# Substitutions in a minibinder against the adhesion protein FadA

The binder covers the side of two helices, and the loop between them, on the adhesion protein FadA from Sebaldella. It is a 64-residue minibinder, itself made of two helices joined by a loop. Nothing here is measured; every structure and outcome is a prediction.

The target, possibly one domain of the full protein: MRKLLICFMICLSAGSYAYTRTSTITKEAEKIEKAEEQRKDRLSRRKDKLESELAELLKNYNSRVEITEKLKMDSEVRWYRDEYKEILKKYESVQDNLEKEIEKKERELAIVNRGLGISAEEITEE

The starting binder: SKELKKKEKRLQKEIKKNMRKFAKLDREGEEEEKPSPKLRKKLKKVMERILDLFQEEQKVVIKQ

In silico complex, binder last:
């Protein structure tokens, strides 16, 4: 009983001071919230762009897998395998460059997702 | 950009056209026990063309 009364008296005597400080704190909180919304909006737009770019890179990469695999098989068994081996090296270089760009975009996306508070576990379970 | 998207679509059409050529030449070579030097040369040219188109398309896709 006495402890509750003391806490109540402390709250009452601080009311005038708290009102003034509460108004200032509320304005600062609104500035922080607005800045955070702007940051999240920028990150969300970057995420959408990165996802779109990654989708295009993966589409291009996947569309080439069939011909690359056929060239690998043909280079081992066909009468024209020496010609295929020369050209296969160049195709593999093209695919390697694309893989590196995909990995770069995936790393950039992971950074953006971390900035948005999205964990790898949340992404995986969805 | 719009210009890069148009270029990508043109390259994809050329790739598809040359992949059909490749498939036709590959089938002709499979039907022959010993493909002629002329057929081998044609096949190599189509493969080199496809590689050039892949490299150009890759540059366009990465720029986007």
């Amino acid at each position: 009983m006495r402890k509750l009364l003391i806490c109540f008296m402390i709250c009452l005597s601080a009311g005038s001071y708290a009102y003034t400080r509460t108004s200032t704190i509320t304005k600062e909180a609104e500035k922080i919230e607005k800045a955070e919304e702007q940051r999240k909006d920028r990150l969300s737009r970057r995420k959408d762009k990165l996802e779109s770019e990654l989708a295009e890179l993966l589409k291009n990469y996947n569309s080439r897998v069939e011909i690359t695999e056929k060239l690998k098989m043909d280079s081992e068994v066909r009468w024209y395998r020496d010609e295929y081996k020369e050209i296969l090296k160049k195709y593999e270089s093209v695919q390697d460059n694309l893989e590196k760009e995909i990995e770069k975009k995936e790393r950039e996306l992971a950074i953006v997702n971390r900035g948005l508070g999205i964990s790898a576990e949340e992404i995986t379970e969805e | 950009s719009k210009e890069l998207k148009k270029k990508e679509k043109r390259l994809q059409k050329e790739i598809k056209k040359n992949m059909r050529k490749f498939a036709k030449l590959d089938r002709e070579g499979e039907e022959e026990e010993k493909p002629s030097p002329k057929l081998r040369k044609k096949l190599k040219k189509v493969m080199e063309r496809i590689l050039d188109l892949f490299q150009e398309e890759q540059k366009v896709v990465i720029k986007q």

Each candidate is made from, and compared with, the current lead, meaning the best design so far. Substitutions are always in the binder.

1. What happens with phenylalanine in place of Pro35 and lysine in place of Arg40? Both original residues rest against target Trp79, and the arginine also hydrogen-bonds to its backbone and forms a salt bridge with target Glu83. The pair is expected to hurt. Neither new side chain can be placed reliably, so the contacts offer no explanation.

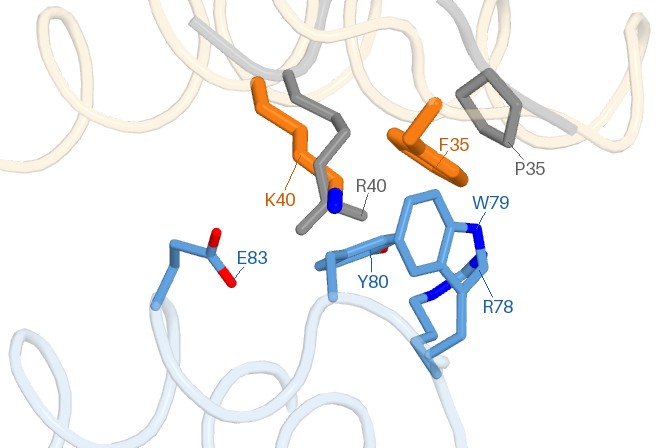
Phenylalanine in place of Pro35 and lysine in place of Arg40 are shown near target Trp79 and Glu83, with old side chains gray, new ones orange and target residues blue. The close-ups each come from a single predicted structure, whose polar contacts are dashed; the discussion ignores those that don't recur across predictions.

2. Gly29, in the binder's first helix, makes no lasting contact with the target, so what does valine in its place do? Computed binding goes up, and this candidate becomes the current lead. The valine and binder Pro35 both meet target Tyr80, although some contacts along the second helix disappear. Covering the aromatic ring with a nonpolar side chain probably outweighs those losses.

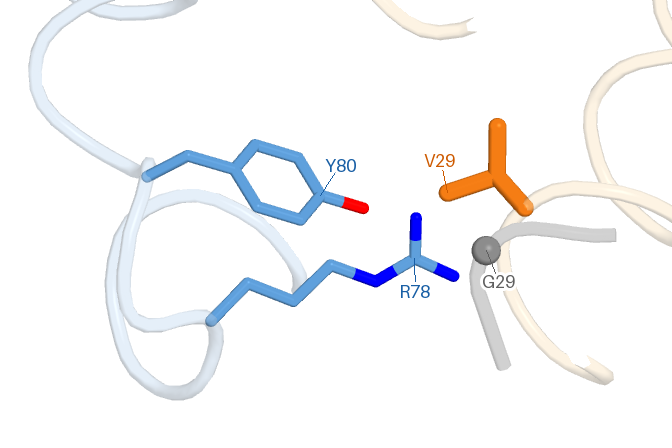
Valine in place of Gly29 is shown with target Arg78 and Tyr80.

3. How does tryptophan fare in place of Glu48, a second-helix residue lying against target Ile87? The candidate is predicted to bind more weakly. The ring touches target Glu86, Ile87 and Lys90, while binder Arg40 stops packing against target Glu83. An acid may suit the neighborhood of that lysine better than a bulky ring does.

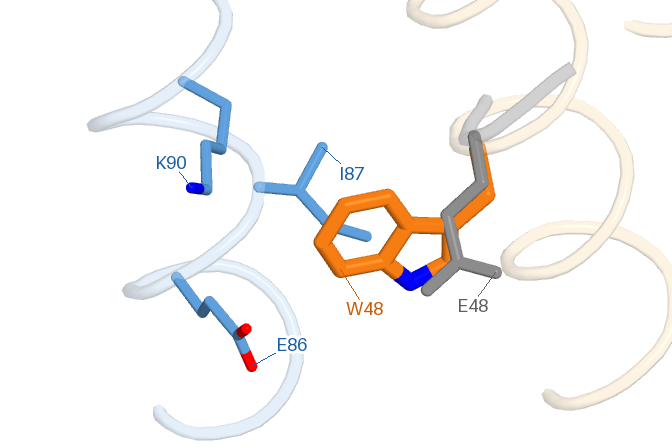
Tryptophan in place of Glu48 appears with target Glu86, Ile87 and Lys90.

4. First-helix Asp26 forms salt bridges with target Lys70 and Arg78, close to the like-charged target Asp74. What follows from glutamate in its place? The result is a predicted loss. Glutamate keeps the Lys70 bridge and the unfavorable neighbor but loses Arg78, suggesting that the shorter acid is better placed between the two positive charges.

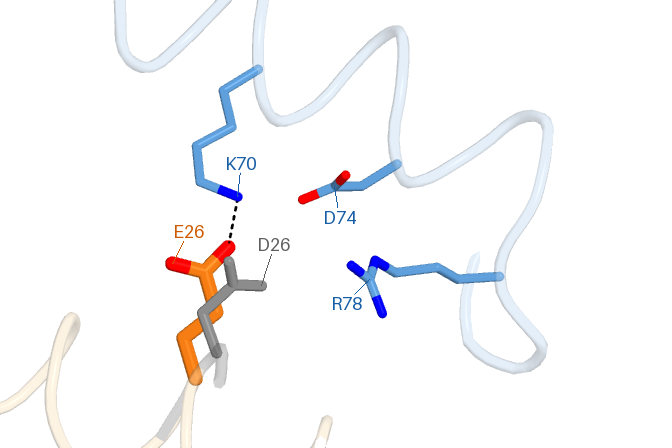
Glutamate in place of Asp26 is drawn with target Lys70, Asp74 and Arg78.

5. What is the effect of asparagine in place of Gln58, which touches target Leu98 from late in the second helix? Computed binding rises sharply, making this the current lead. Asparagine retains that contact and hydrogen-bonds to target Arg64 and the backbone of target Val94. The shorter side chain seems to hold its amide at a suitable distance from both target helices.

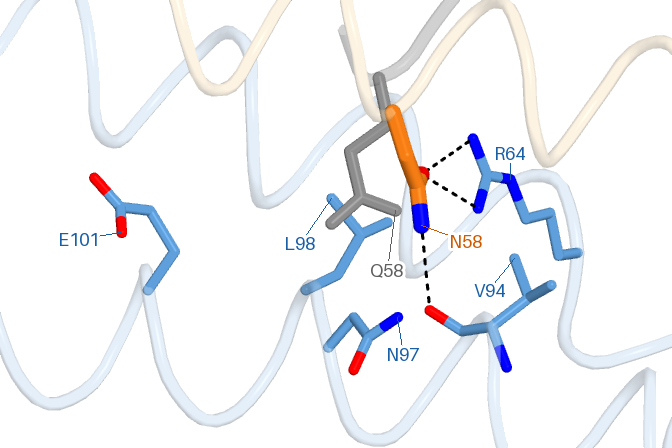
Asparagine in place of Gln58 is shown with target Arg64, Val94 and Leu98.

6. Does arginine in place of Gln12, a first-helix residue with no regular target partner, change anything? Predicted binding is about the same, and the current lead stays. Arginine forms a salt bridge with target Glu56 but also approaches target Lys59, so attraction and repulsion may cancel.

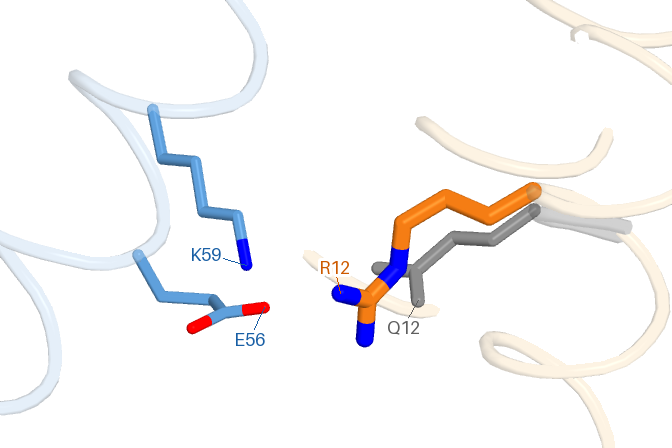
Arginine in place of Gln12 appears with target Glu56 and Lys59.

7. What comes of methionine in place of Leu51 together with tyrosine in place of Asn58? The second-helix leucine lies against target Lys90 and Tyr91, while the asparagine engages target Arg64, Val94 and Leu98. A large loss is predicted. Methionine keeps the leucine's partners and adds Val94, but tyrosine retains only Leu98. Losing the asparagine's hydrogen bonds is a plausible cause, though the two substitutions are not separated here.

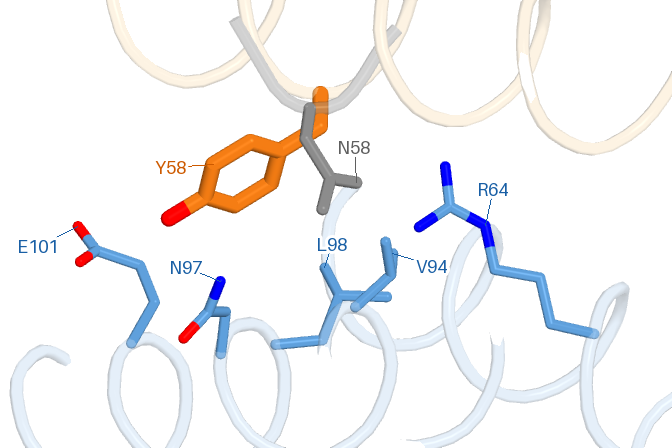
Tyrosine in place of Asn58 is drawn with target Arg64, Val94 and Leu98.

8. What about alanine in place of Leu51, against target Lys90 and Tyr91? Computed binding hardly moves, and leucine is retained. Alanine still touches both residues, and binder Phe54 gains contact with target Val94. The leucine's extra bulk appears to contribute little.

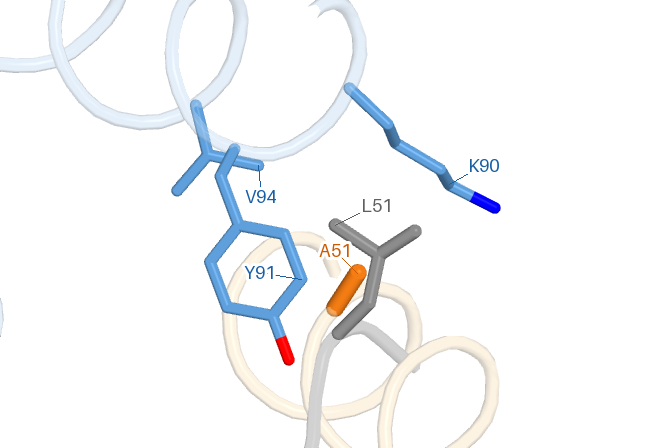
Alanine in place of Leu51 is shown with target Lys90, Tyr91 and Val94.

9. Second-helix Glu57 touches target Asn60 and forms a salt bridge with target Arg64. How does histidine do in its place? This substitution is expected to hurt. Histidine keeps both partners, but the salt bridge becomes a hydrogen bond. A mostly neutral ring is probably a poorer match for arginine than a negative charge is.

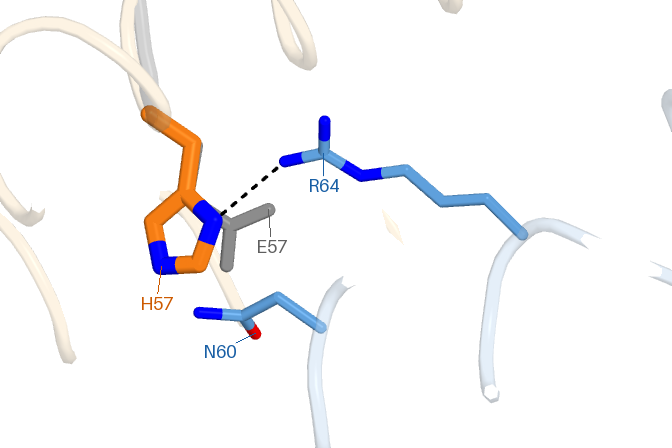
Histidine in place of Glu57 appears with target Asn60 and Arg64.

10. What do phenylalanine in place of Lys44 and leucine in place of Met47 do in the second helix? Both original residues touch target Ile87, and the methionine also meets target Leu71 and Tyr84, with a backbone hydrogen bond to target Tyr91. The candidate is predicted to bind more tightly and becomes the current lead. Phenylalanine spreads over target Glu83, Tyr84 and Ile87, while leucine keeps the methionine's contacts except Tyr84. Better coverage of this largely nonpolar patch may explain the gain, but this comparison cannot assign it to either substitution.

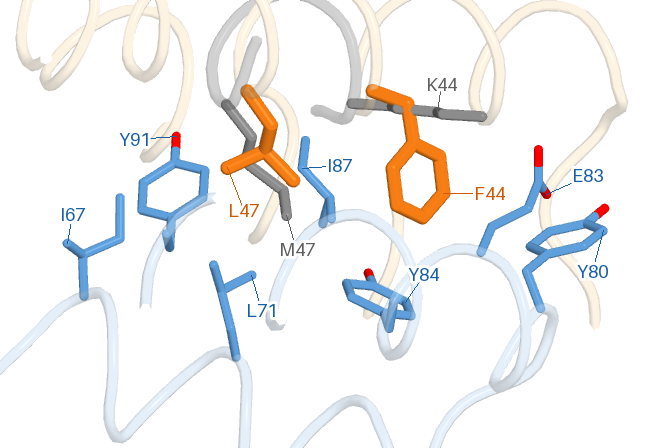
Phenylalanine in place of Lys44 and leucine in place of Met47 are shown with target Leu71, Tyr84 and Ile87.

11. How does the binder respond to phenylalanine in place of Leu47 and tryptophan in place of Phe54? The leucine sits against target Leu71 and Ile87, and Phe54, two turns along, against target Arg64, Ile67 and Tyr91. Computed binding falls steeply. Both new rings reach more of the target, yet binder Asn58 loses its hydrogen bond to target Val94, and binder Pro35 leaves target Trp79. The added bulk may disturb the fit elsewhere.

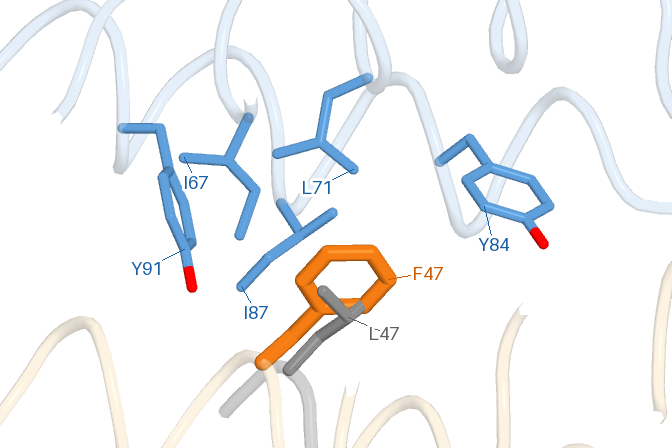
Phenylalanine in place of Leu47 is drawn with target Ile67, Leu71, Tyr84 and Tyr91.

12. What if methionine returns in place of Leu47, beside target Leu71 and Ile87? No clear change is predicted, so leucine stays. Methionine packs against target Tyr84 instead and keeps the backbone hydrogen bond to target Tyr91. Since either residue serves here, binder Phe44 probably accounts for the predicted gain in candidate 10.

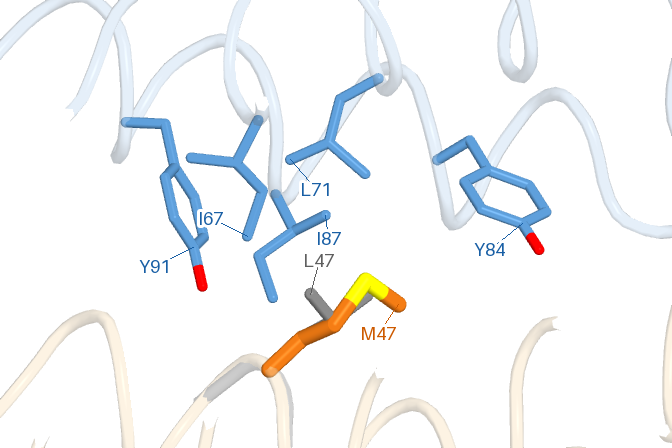
Methionine in place of Leu47 appears with target Leu71, Tyr84 and Ile87.

13. Lys34, in the binder's loop, leans on target Trp79. What does glutamate in its place bring? Computed binding holds level, and the current lead is unchanged. Glutamate finds no consistent partner, which suggests that the lysine's contact is dispensable.

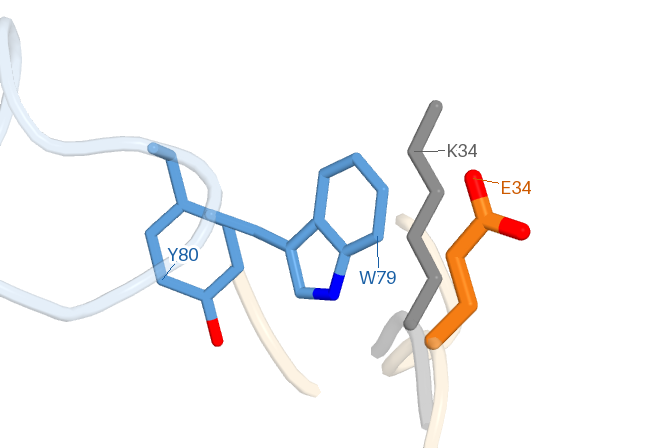
Glutamate in place of Lys34 is shown with target Trp79 and Tyr80.

14. What results from lysine in place of Leu47 and leucine in place of Phe54? Leu47 covers target Leu71 and Ile87, and Phe54 covers target Arg64, Ile67 and Tyr91. The candidate is predicted to bind far more weakly. Lysine forms a salt bridge with target Asp74 but gives up Ile87 and the backbone hydrogen bond to Tyr91, while the new leucine reaches only Arg64. Putting a charge among nonpolar residues and removing the aromatic ring could both contribute.

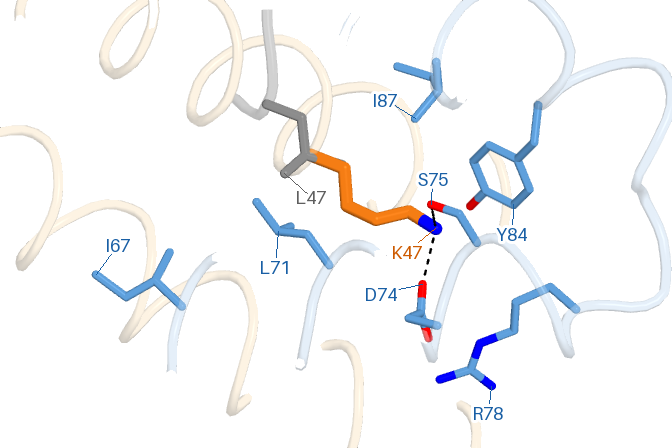
Lysine in place of Leu47 is drawn with target Leu71, Asp74 and Tyr84.

15. How does tyrosine compare in place of Phe54, against target Arg64, Ile67 and Tyr91? Predicted binding is much the same, and phenylalanine remains. Tyrosine loses Ile67 but keeps the other two partners, so a ring of similar size appears sufficient.

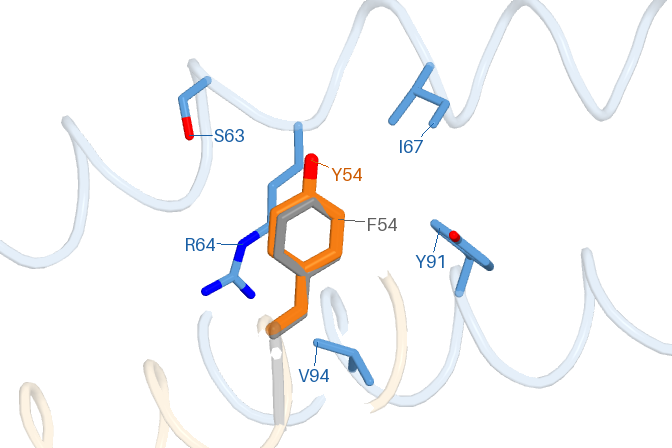
Tyrosine in place of Phe54 appears with target Arg64, Ile67 and Tyr91.

16. First-helix Phe22 rests on target Ile67 and Lys70. What happens with tyrosine in its place? It is expected neither to help nor to hurt, and is not carried forward. The ring keeps Ile67 and loses Lys70, implying that packing against the lysine matters little.

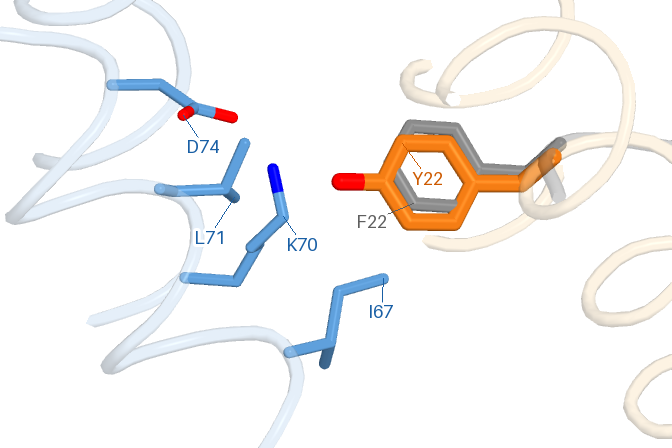
Tyrosine in place of Phe22 is shown with target Ile67 and Lys70.

17. With binder Phe44 and Leu47 now present, what does alanine do in place of Leu51, which still touches target Lys90 and Tyr91? Computed binding is again essentially unchanged, and leucine stays. Alanine keeps both contacts, and binder Asp52 gains a salt bridge with Lys90. Small adjustments nearby may make up for the lost bulk.

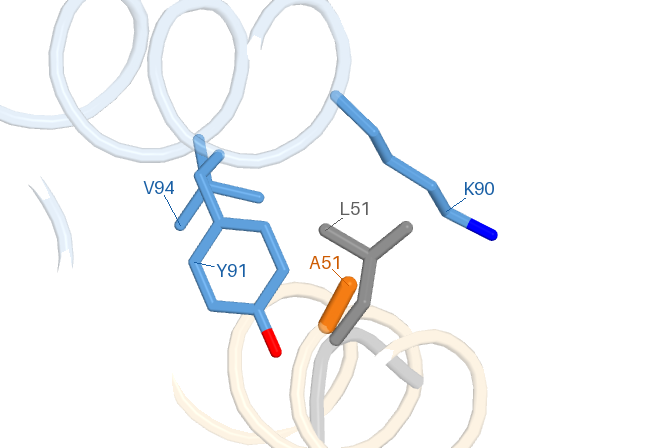
Alanine in place of Leu51 is drawn with target Lys90, Tyr91 and Val94.

The best design overall is candidate 10, with valine in place of Gly29, phenylalanine in place of Lys44, leucine in place of Met47 and asparagine in place of Gln58. It is predicted to bind far more tightly than the starting binder, and its interface is modelled with confidence.

Its sequence: SKELKKKEKRLQKEIKKNMRKFAKLDREVEEEEKPSPKLRKKLFKVLERILDLFQEENKVVIKQ

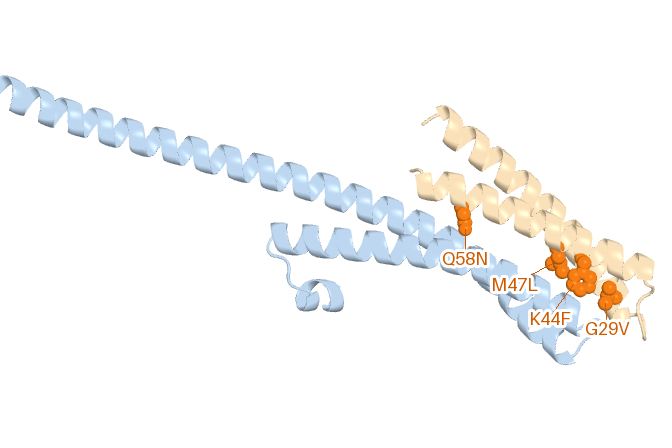
The final complex is shown with the target pale blue, the binder pale orange and side chains that differ from the start as orange spheres.

The predictions favor a binder that lays nonpolar side chains along target Ile67, Leu71, Tyr84, Ile87 and Tyr91. On the binder, that means phenylalanine at 44, leucine or methionine at 47, and phenylalanine or tyrosine at 22 and 54. Valine at 29, alongside Pro35 and Arg40, covers the target's loop. The binder's polar positions appear to need both suitable charge and suitable reach: aspartate at 26 between target Lys70 and Arg78, glutamate at 57 beside target Arg64, and asparagine at 58 linking that arginine to the backbone of target Val94. Binder positions 12 and 34 tolerate the substitutions tried, and 51 accepts alanine.

The predictions disfavor lengthening the acid at binder position 26, or trading the acids at 48 and 57 for tryptophan and histidine. They also argue against the paired changes that replace Pro35 and Arg40, put methionine at 51 with tyrosine at 58, enlarge both 47 and 54, or combine lysine at 47 with leucine at 54. On this surface, a side chain that touches more of the target does not necessarily improve predicted binding.